Side-chain changes in a nanobody against a DUF2853 family protein

Target, a Flavobacteriaceae DUF2853 family protein or one domain of it: MSKLDEKVGQYIEDVTKIVDKPDIDLLRKIAESMGPSIYNSDANTVASSDEEELKRVRKNFLVGKLGMEDSDKLNIAINAVIEKYGKSNRNKHRVVVYYLLTKYFNKEQVFK

Starting nanobody: EVQLVESGGGLVQAGGSLRLSCVASGITLELDRIAWYRQPPGNERDWVATIARKKTDYADSVKGRFTVSRDNAKNTLYLQMNSLEPEDTATYYCWDTDLIIWGQGTLVTVSS

Folding the sequences together gives this model.
């Protein structure tokens, strides 16, 4: 069993609790594209209480990767995803957060 | 189009120095946590260093020889590599987990 398979298994477990029909192929593609950073504990989670971390999510992921126009509306999506994942969970997997944001904005093609 | 573009690689003798650059183009990114990785020939990408707002961390194999820095006005990160060894031969990449784009990298060859 590969290290990637182990991580994707963890992500599936979380996503299955959140949505009825998770898109496993997309989840795996996001994990693959994030490369070695998914094995790095400094980079593989999102600290939802850290405003600088959420600023990175908005600027680098939503604007930079997904091509969204930068606006305060992006904060609404980020907050909605954090609430959906479970606000009390401080160790949210970055892959799962990005999966949920990708679905929120219908940007699946960015990863295919 | 958003890219992270590495440059500054080349052929250098053991004991020599190089400075690599990583330029974010297309948009202004949050440069508050970026990592350098390297891929030795025929091997997987290995973590080299992470620059963050308050702390910089280095892999044990490069501590004391490599220094990361940033110039936010130029949207650029640097990797200063001193006392180079043949084992440092690799393609070097900068990486932002949120941007999720690997460029071509910049090749560093250290000859004995």
């Amino acid at each position: 069993m590969s290290k990637l398979d182990e991580k994707v298994g963890q992500y599936i477990e979380d996503v299955t609790k959140i949505v009825d029909k998770p898109d496993i192929d997309l989840l795996r593609k996001i994990a693959e594209s994030m490369g070695p950073s998914i094995y790095n504990s400094d980079a593989n989670t999102v600290a939802s209480s850290d405003e600088e971390e959420l600023k990175r999510v908005r600027k680098n992921f939503l604007v930079g990767k997904l091509g969204m126009e930068d606006s305060d509306k992006l904060n609404i999506a980020i907050n909605a995803v954090i609430e959906k994942y479970g606000k009390s969970n401080r160790n949210k997997h970055r892959v799962v957060v990005y999966y949920l944001l990708t679905k929120y904005f219908n940007k699946e093609q960015v990863f295919k | 189009e958003v890219q992270l573009v590495e440059s500054g690689g080349g052929l250098v003798q053991a004991g020599g120095s190089l400075r690599l650059s990583c330029v974010a183009s297309g948009i202004t990114l949050e440069l508050d946590r970026i990592a350098w990785y390297r891929q030795p020939p025929g091997n997987e990408r290995d973590w080299v260093a992470t620059i963050a707002r308050k702390k910089t961390d280095y892999a044990d194999s490069v501590k004391g020889r490599f220094t990361v820095s940033r110039d936010n006005a130029k949207n650029t990160l640097y990797l200063q590599m001193n006392s180079l060894e043949p084992e440092d031969t690799a393609t070097y990449y900068c990486w932002d987990t949120d941007l999720i784009i690997w460029g071509q990298g910049t090749l560093v060859t250290v000859s004995s």

The target site comprised helical residues, including Met34, Arg56, Asn60, Phe61, Lys65, Arg94 and Tyr98, and loop residues such as Asp42 and Ala43. Nanobody numbering runs sequentially along the chain. All structures and binding changes were computed, not measured. Each step mutated the binder and compared it with the reference, the best design so far, initially the starting nanobody, which had no reliable pose.

The opening step, Asp32Glu in CDR1, was predicted to bind more weakly than the reference. Lengthening the acid left the binder without a reliable pose, so no contact explained the difference.

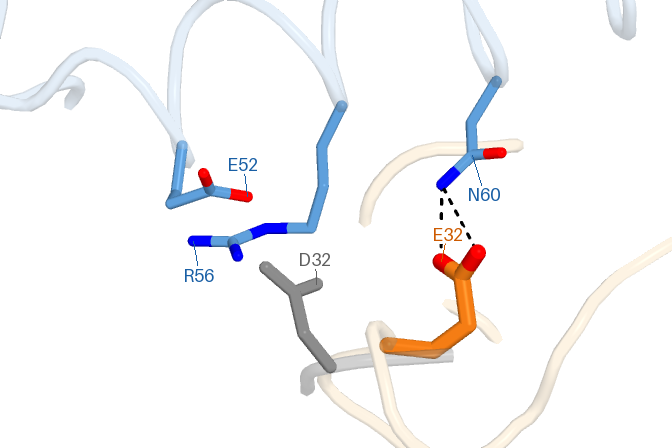
Asp32Glu near target Glu52, Arg56 and Asn60, with the old side chain gray, the new orange and target residues blue. Here and below, any dashes link polar atoms that lie close in one sampled model; the text goes by what most predictions agree on, which may be fewer bonds.

Asp32His, with Thr97Val and Leu99Met in CDR3, gave the variant a large predicted advantage. A defined pose emerged: His32 hydrogen-bonded to and lay against target Asn60, and Val97 packed against target Ala43 and Arg94. Met99 covered target Gly64 and Lys65, with a backbone hydrogen bond to the latter. The three shared the credit and entered the reference together.

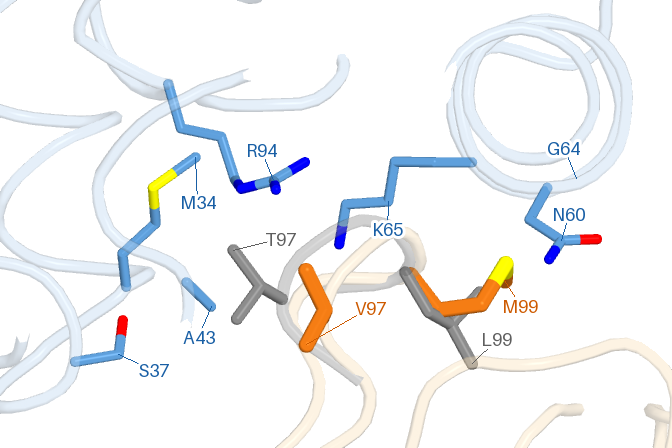
Thr97Val and Leu99Met near target Ala43, Gly64, Lys65 and Arg94.

With Trp95Thr, Val97Thr and Asp98Val in CDR3, modelled binding was much looser and the pose became uncertain. Trp95 had rested on target Met34 and Ser37, while Asp98 had formed a salt bridge with target Arg94 and a hydrogen bond to target Tyr98. Valine could supply neither bond, though all three changes may have mattered.

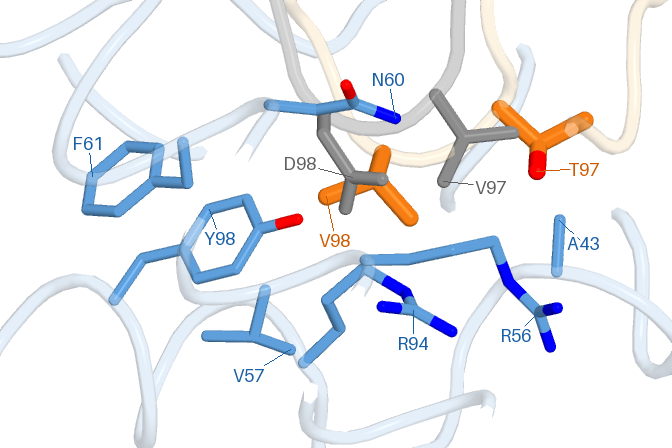
Asp98Val and Val97Thr near target Ala43, Arg94 and Tyr98.

Thr50Trp in CDR2, together with Asp98Ser, produced far weaker predicted binding and no dependable pose. Thr50 had hydrogen-bonded to target Asp42, where a bulky indole might not fit, and serine lacked the charge to pair with target Arg94.

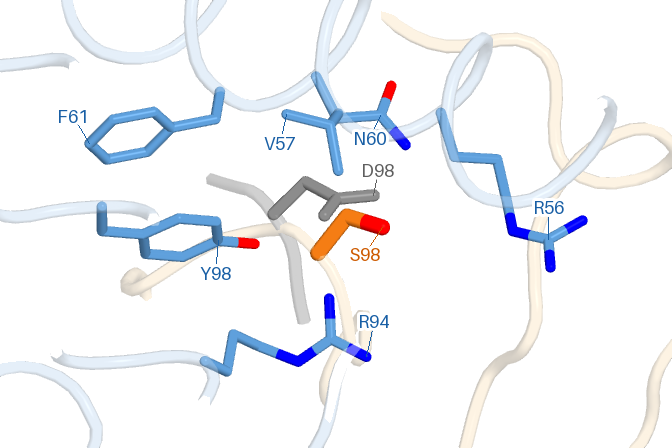
Asp98Ser near target Asn60, Phe61, Arg94 and Tyr98.

Leu31Ser in CDR1, Thr50Arg and Ile100Trp in CDR3 appeared to impair modelled binding severely, leaving no settled pose. Leu31 had bonded to target Asn60 through backbone, whereas Ile100 had nestled among target Ser33, Met34, Phe61, Tyr98 and Phe111. Tryptophan may have overfilled that largely hydrophobic pocket, and arginine may have been too long at 50 despite a charge complementary to target Asp42.

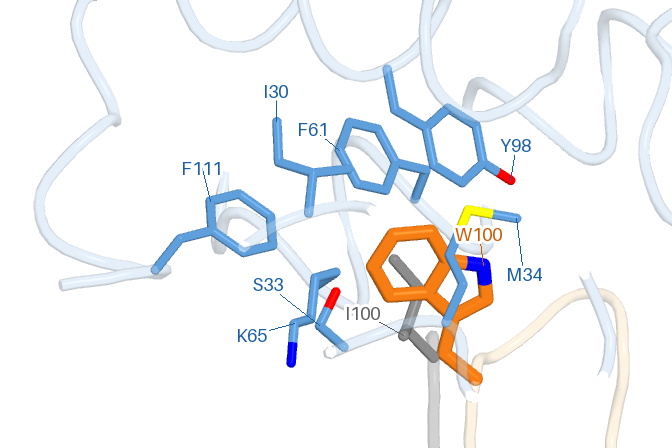
Ile100Trp near target Met34, Phe61, Tyr98 and Phe111.

The combination of His32Arg, Ala52Val in CDR2 and Val97Ala was predicted to bind much more weakly, without a reliable pose. Ala52 had only grazed target Arg56. Plausible costs were the loss of histidine's bond to target Asn60 and alanine's smaller reach toward target Ala43 and Arg94.

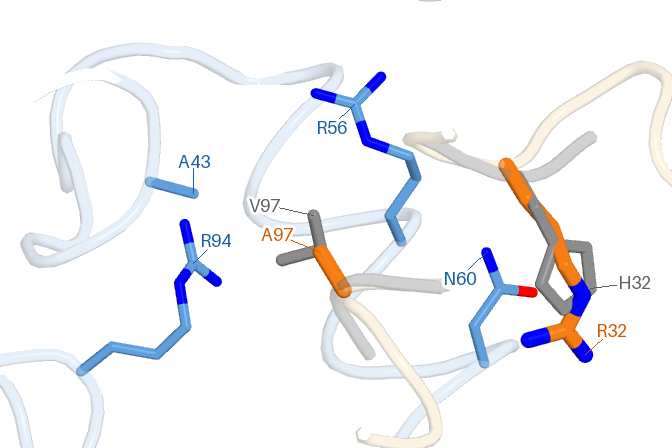
His32Arg and Val97Ala, overlaid on the earlier pose, near target Ala43, Arg56, Asn60 and Arg94.

For Arg53Asn in CDR2 with Met99Glu, the prediction strongly favored the reference, and the variant's placement was uncertain. Arg53 had formed a salt bridge with target Glu52. Glutamate might seem a natural partner for target Lys65, but it replaced a nonpolar chain that had packed there, perhaps at a desolvation cost.

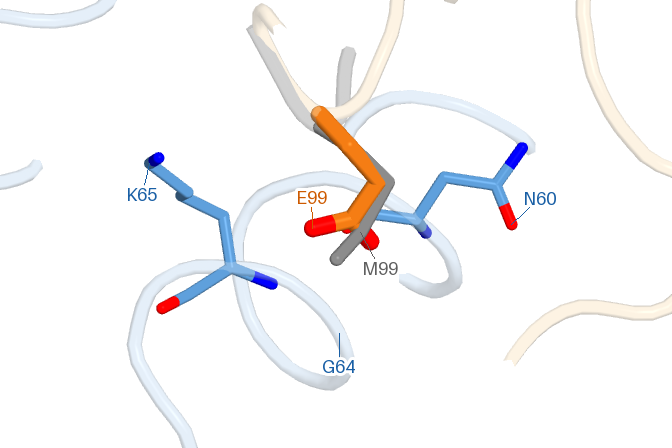
Met99Glu, overlaid on the earlier pose, near target Asn60, Gly64 and Lys65.

With Ala52Leu and Asp57Ser, both in CDR2, the binder was expected to hold the target more tightly. Leucine packed against target Arg56, which alanine had hardly reached, and serine removed a negative charge beside target Asp42. Together these apparently outweighed binder Arg33 losing its salt bridge and hydrogen bond to Asp42 and its packing on Arg56. Both mutations joined the reference.

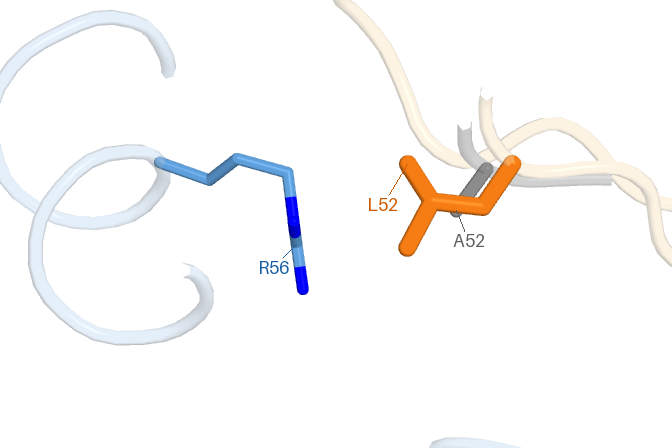
Ala52Leu beside target Arg56.

Arg33Tyr in CDR1, Leu52Trp and Met99Lys produced much looser computed binding and no clear pose. Arg33 had by then paired with target Glu53, while lying near the like charges of target Arg56 and Arg94. Tyrosine gave up that pairing, tryptophan may have crowded Arg56, and lysine risked repulsion from target Lys65.

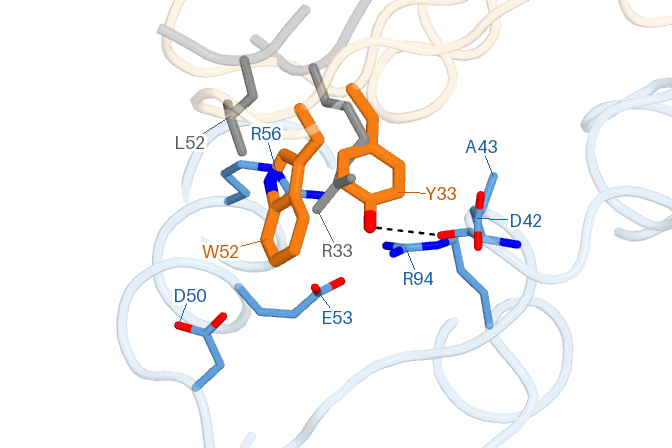
Arg33Tyr and Leu52Trp near target Asp42, Glu53, Arg56 and Arg94.

Leu31Phe, Arg33Trp and Asp98Lys appeared to weaken predicted binding greatly, with no trustworthy pose. Reversing the charge that faced target Arg94 was a likely cause, although the two new CDR1 aromatics could also have contributed.

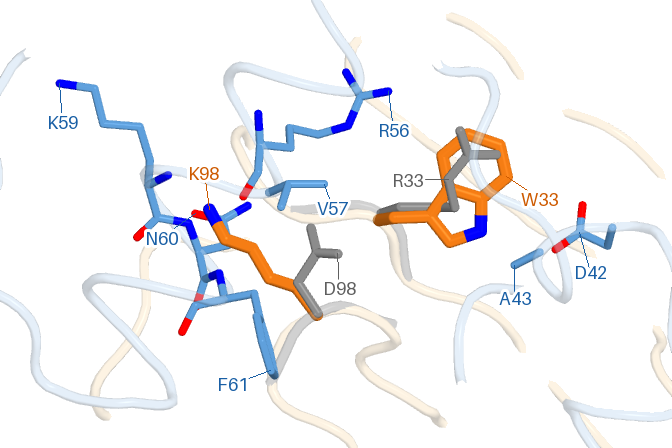
Arg33Trp and Asp98Lys, overlaid on the earlier pose, near target Asp42, Arg56, Asn60 and Phe61.

The variant carrying Leu52Phe and Val97Thr was predicted to bind far more weakly. Phenylalanine still lay against target Arg56, but threonine, similar to valine in shape yet polar, kept target Arg94 and lost Ala43. Binder Glu44, Trp47 and Asp98 also lost contact with target Lys3, Asp42 and Phe61, respectively, suggesting a broader shift.

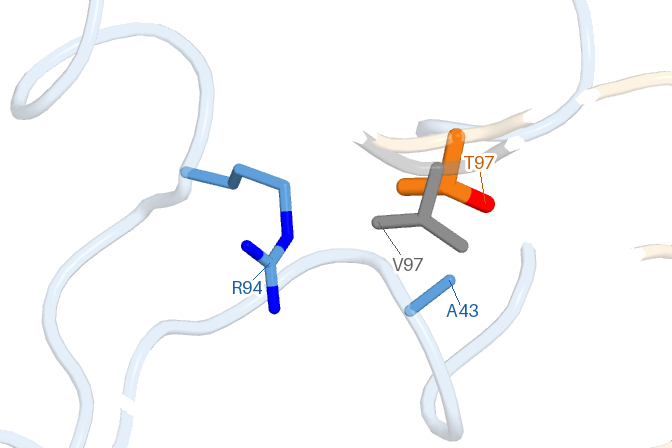
Val97Thr beside target Ala43 and Arg94.

Trp95Tyr with Asp98Asn left the predicted advantage with the reference. Tyrosine hydrogen-bonded to target Ser37 but no longer covered Met34. Asparagine kept the hydrogen bond to target Tyr98 and touched Arg56, but lost the Arg94 salt bridge and Phe61 packing. A new backbone bond from binder Ile100 to target Lys65 apparently did not compensate.

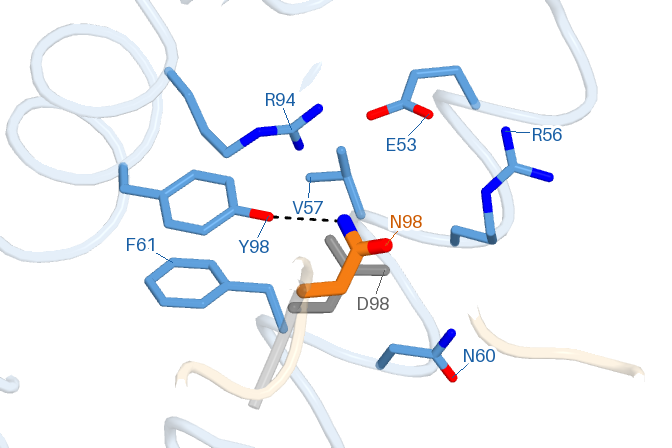
Asp98Asn near target Arg56, Phe61, Arg94 and Tyr98.

With Met99Thr alone, modelled binding was much looser. The backbone bond to target Lys65 survived, but the short, branched side chain no longer packed against Gly64 and Lys65. Binder Val97 lost target Ala43, and binder Asp98 and Ile100 lost target Phe61, so methionine probably helped seat the whole loop.

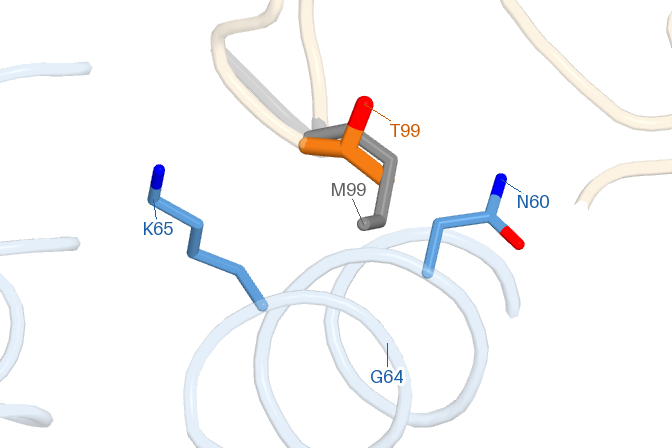
Met99Thr near target Asn60, Gly64 and Lys65.

Asp98Leu produced far weaker predicted binding and left the pose unresolved. Leucine roughly matches aspartate in shape but cannot bond to target Arg94 or Tyr98, so this single change suggested that the position needed polar chemistry.

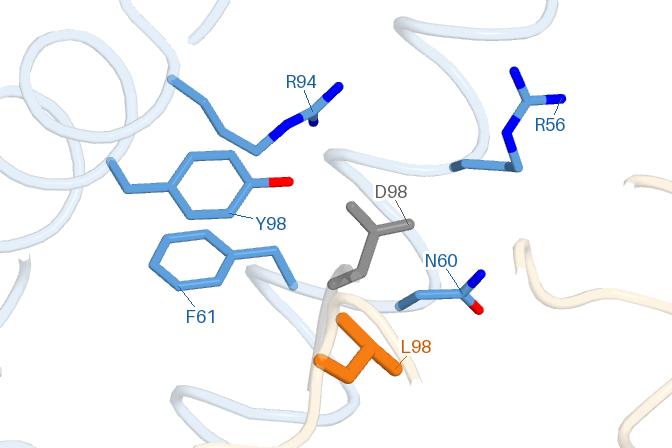
Asp98Leu, overlaid on the earlier pose, near target Phe61, Arg94 and Tyr98.

Arg53Gly appeared to improve modelled binding and was carried into the reference. Arg53 no longer had a persistent target contact by this stage, and glycine made none, so contacts did not explain the gain.

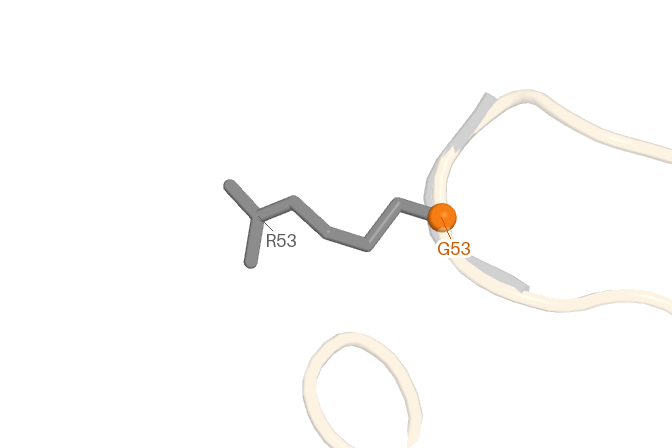
Arg53Gly, with no target residue close enough to be drawn.

The pair Ser57Leu and Ile100Leu was predicted to bind much more weakly. Position 57 only brushed target Asp42 with either residue. Leu100 retained most of isoleucine's neighbors but traded target Phe61 for Lys65, hinting that branching mattered in this pocket, though the two mutations were not separated.

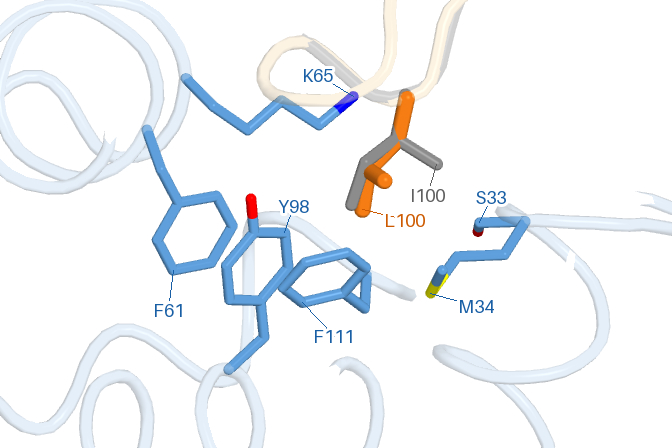
Ile100Leu near target Met34, Phe61, Lys65, Tyr98 and Phe111.

For Arg33Glu, the prediction heavily favored the reference. The reversal removed a like charge near target Arg56, yet glutamate scarcely touched that residue, and binder Trp47 and Thr50 lost their contacts with target Asp42. The new acid may have repelled Asp42.

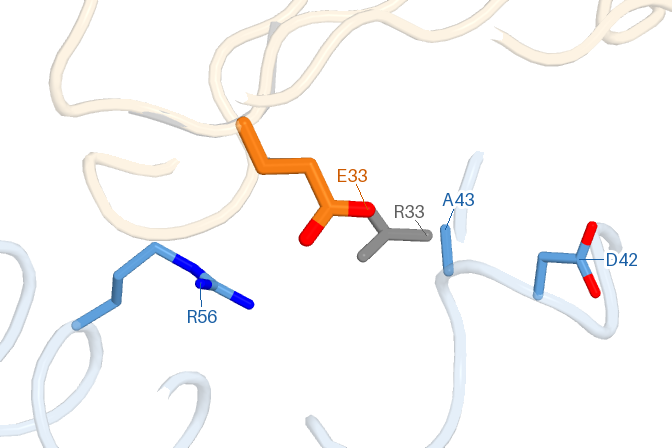
Arg33Glu near target Asp42, Ala43 and Arg56.

The best design overall carried Asp32His, Ala52Leu, Arg53Gly, Asp57Ser, Thr97Val and Leu99Met. It had a confidently modelled interface and was predicted to bind far better than the start.

Final nanobody: EVQLVESGGGLVQAGGSLRLSCVASGITLELHRIAWYRQPPGNERDWVATILGKKTSYADSVKGRFTVSRDNAKNTLYLQMNSLEPEDTATYYCWDVDMIIWGQGTLVTVSS

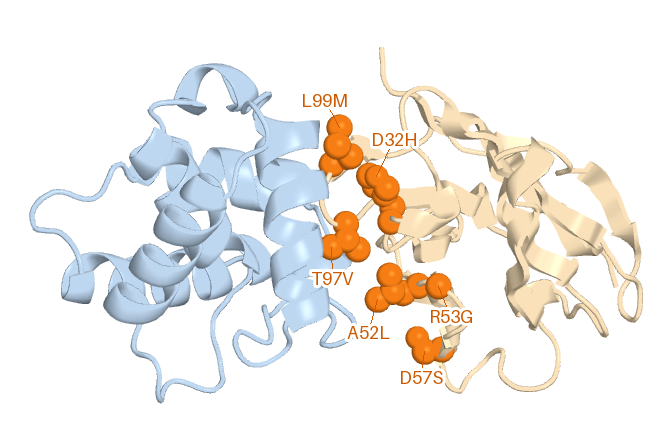
The final complex, with the target pale blue, the binder pale orange and side chains differing from the start as orange spheres.

The predictions favored an interface centered on the binder's CDR3: a broad aromatic at 95 over target Met34, nonpolar valine at 97 against Ala43, aspartate at 98 for Arg94 and Tyr98, long, uncharged methionine at 99 along Gly64 and Lys65, and isoleucine at 100 beside Phe61. Single mutations supported 98 and 99 most directly.

Around this core, they favored binder His32 at target Asn60, small polar Thr50 at Asp42, medium-sized Leu52 on Arg56, Ser57 near Asp42, and Gly53. Binder framework residues Tyr37, Arg45 and Trp102 packed against target Pro36, though they were never varied. The predictions argued against removing the acid at binder position 98, shortening 99 or placing an acid at 33 and, less certainly, against an acid at 57 or bulky aromatics at 50, 52 and 100.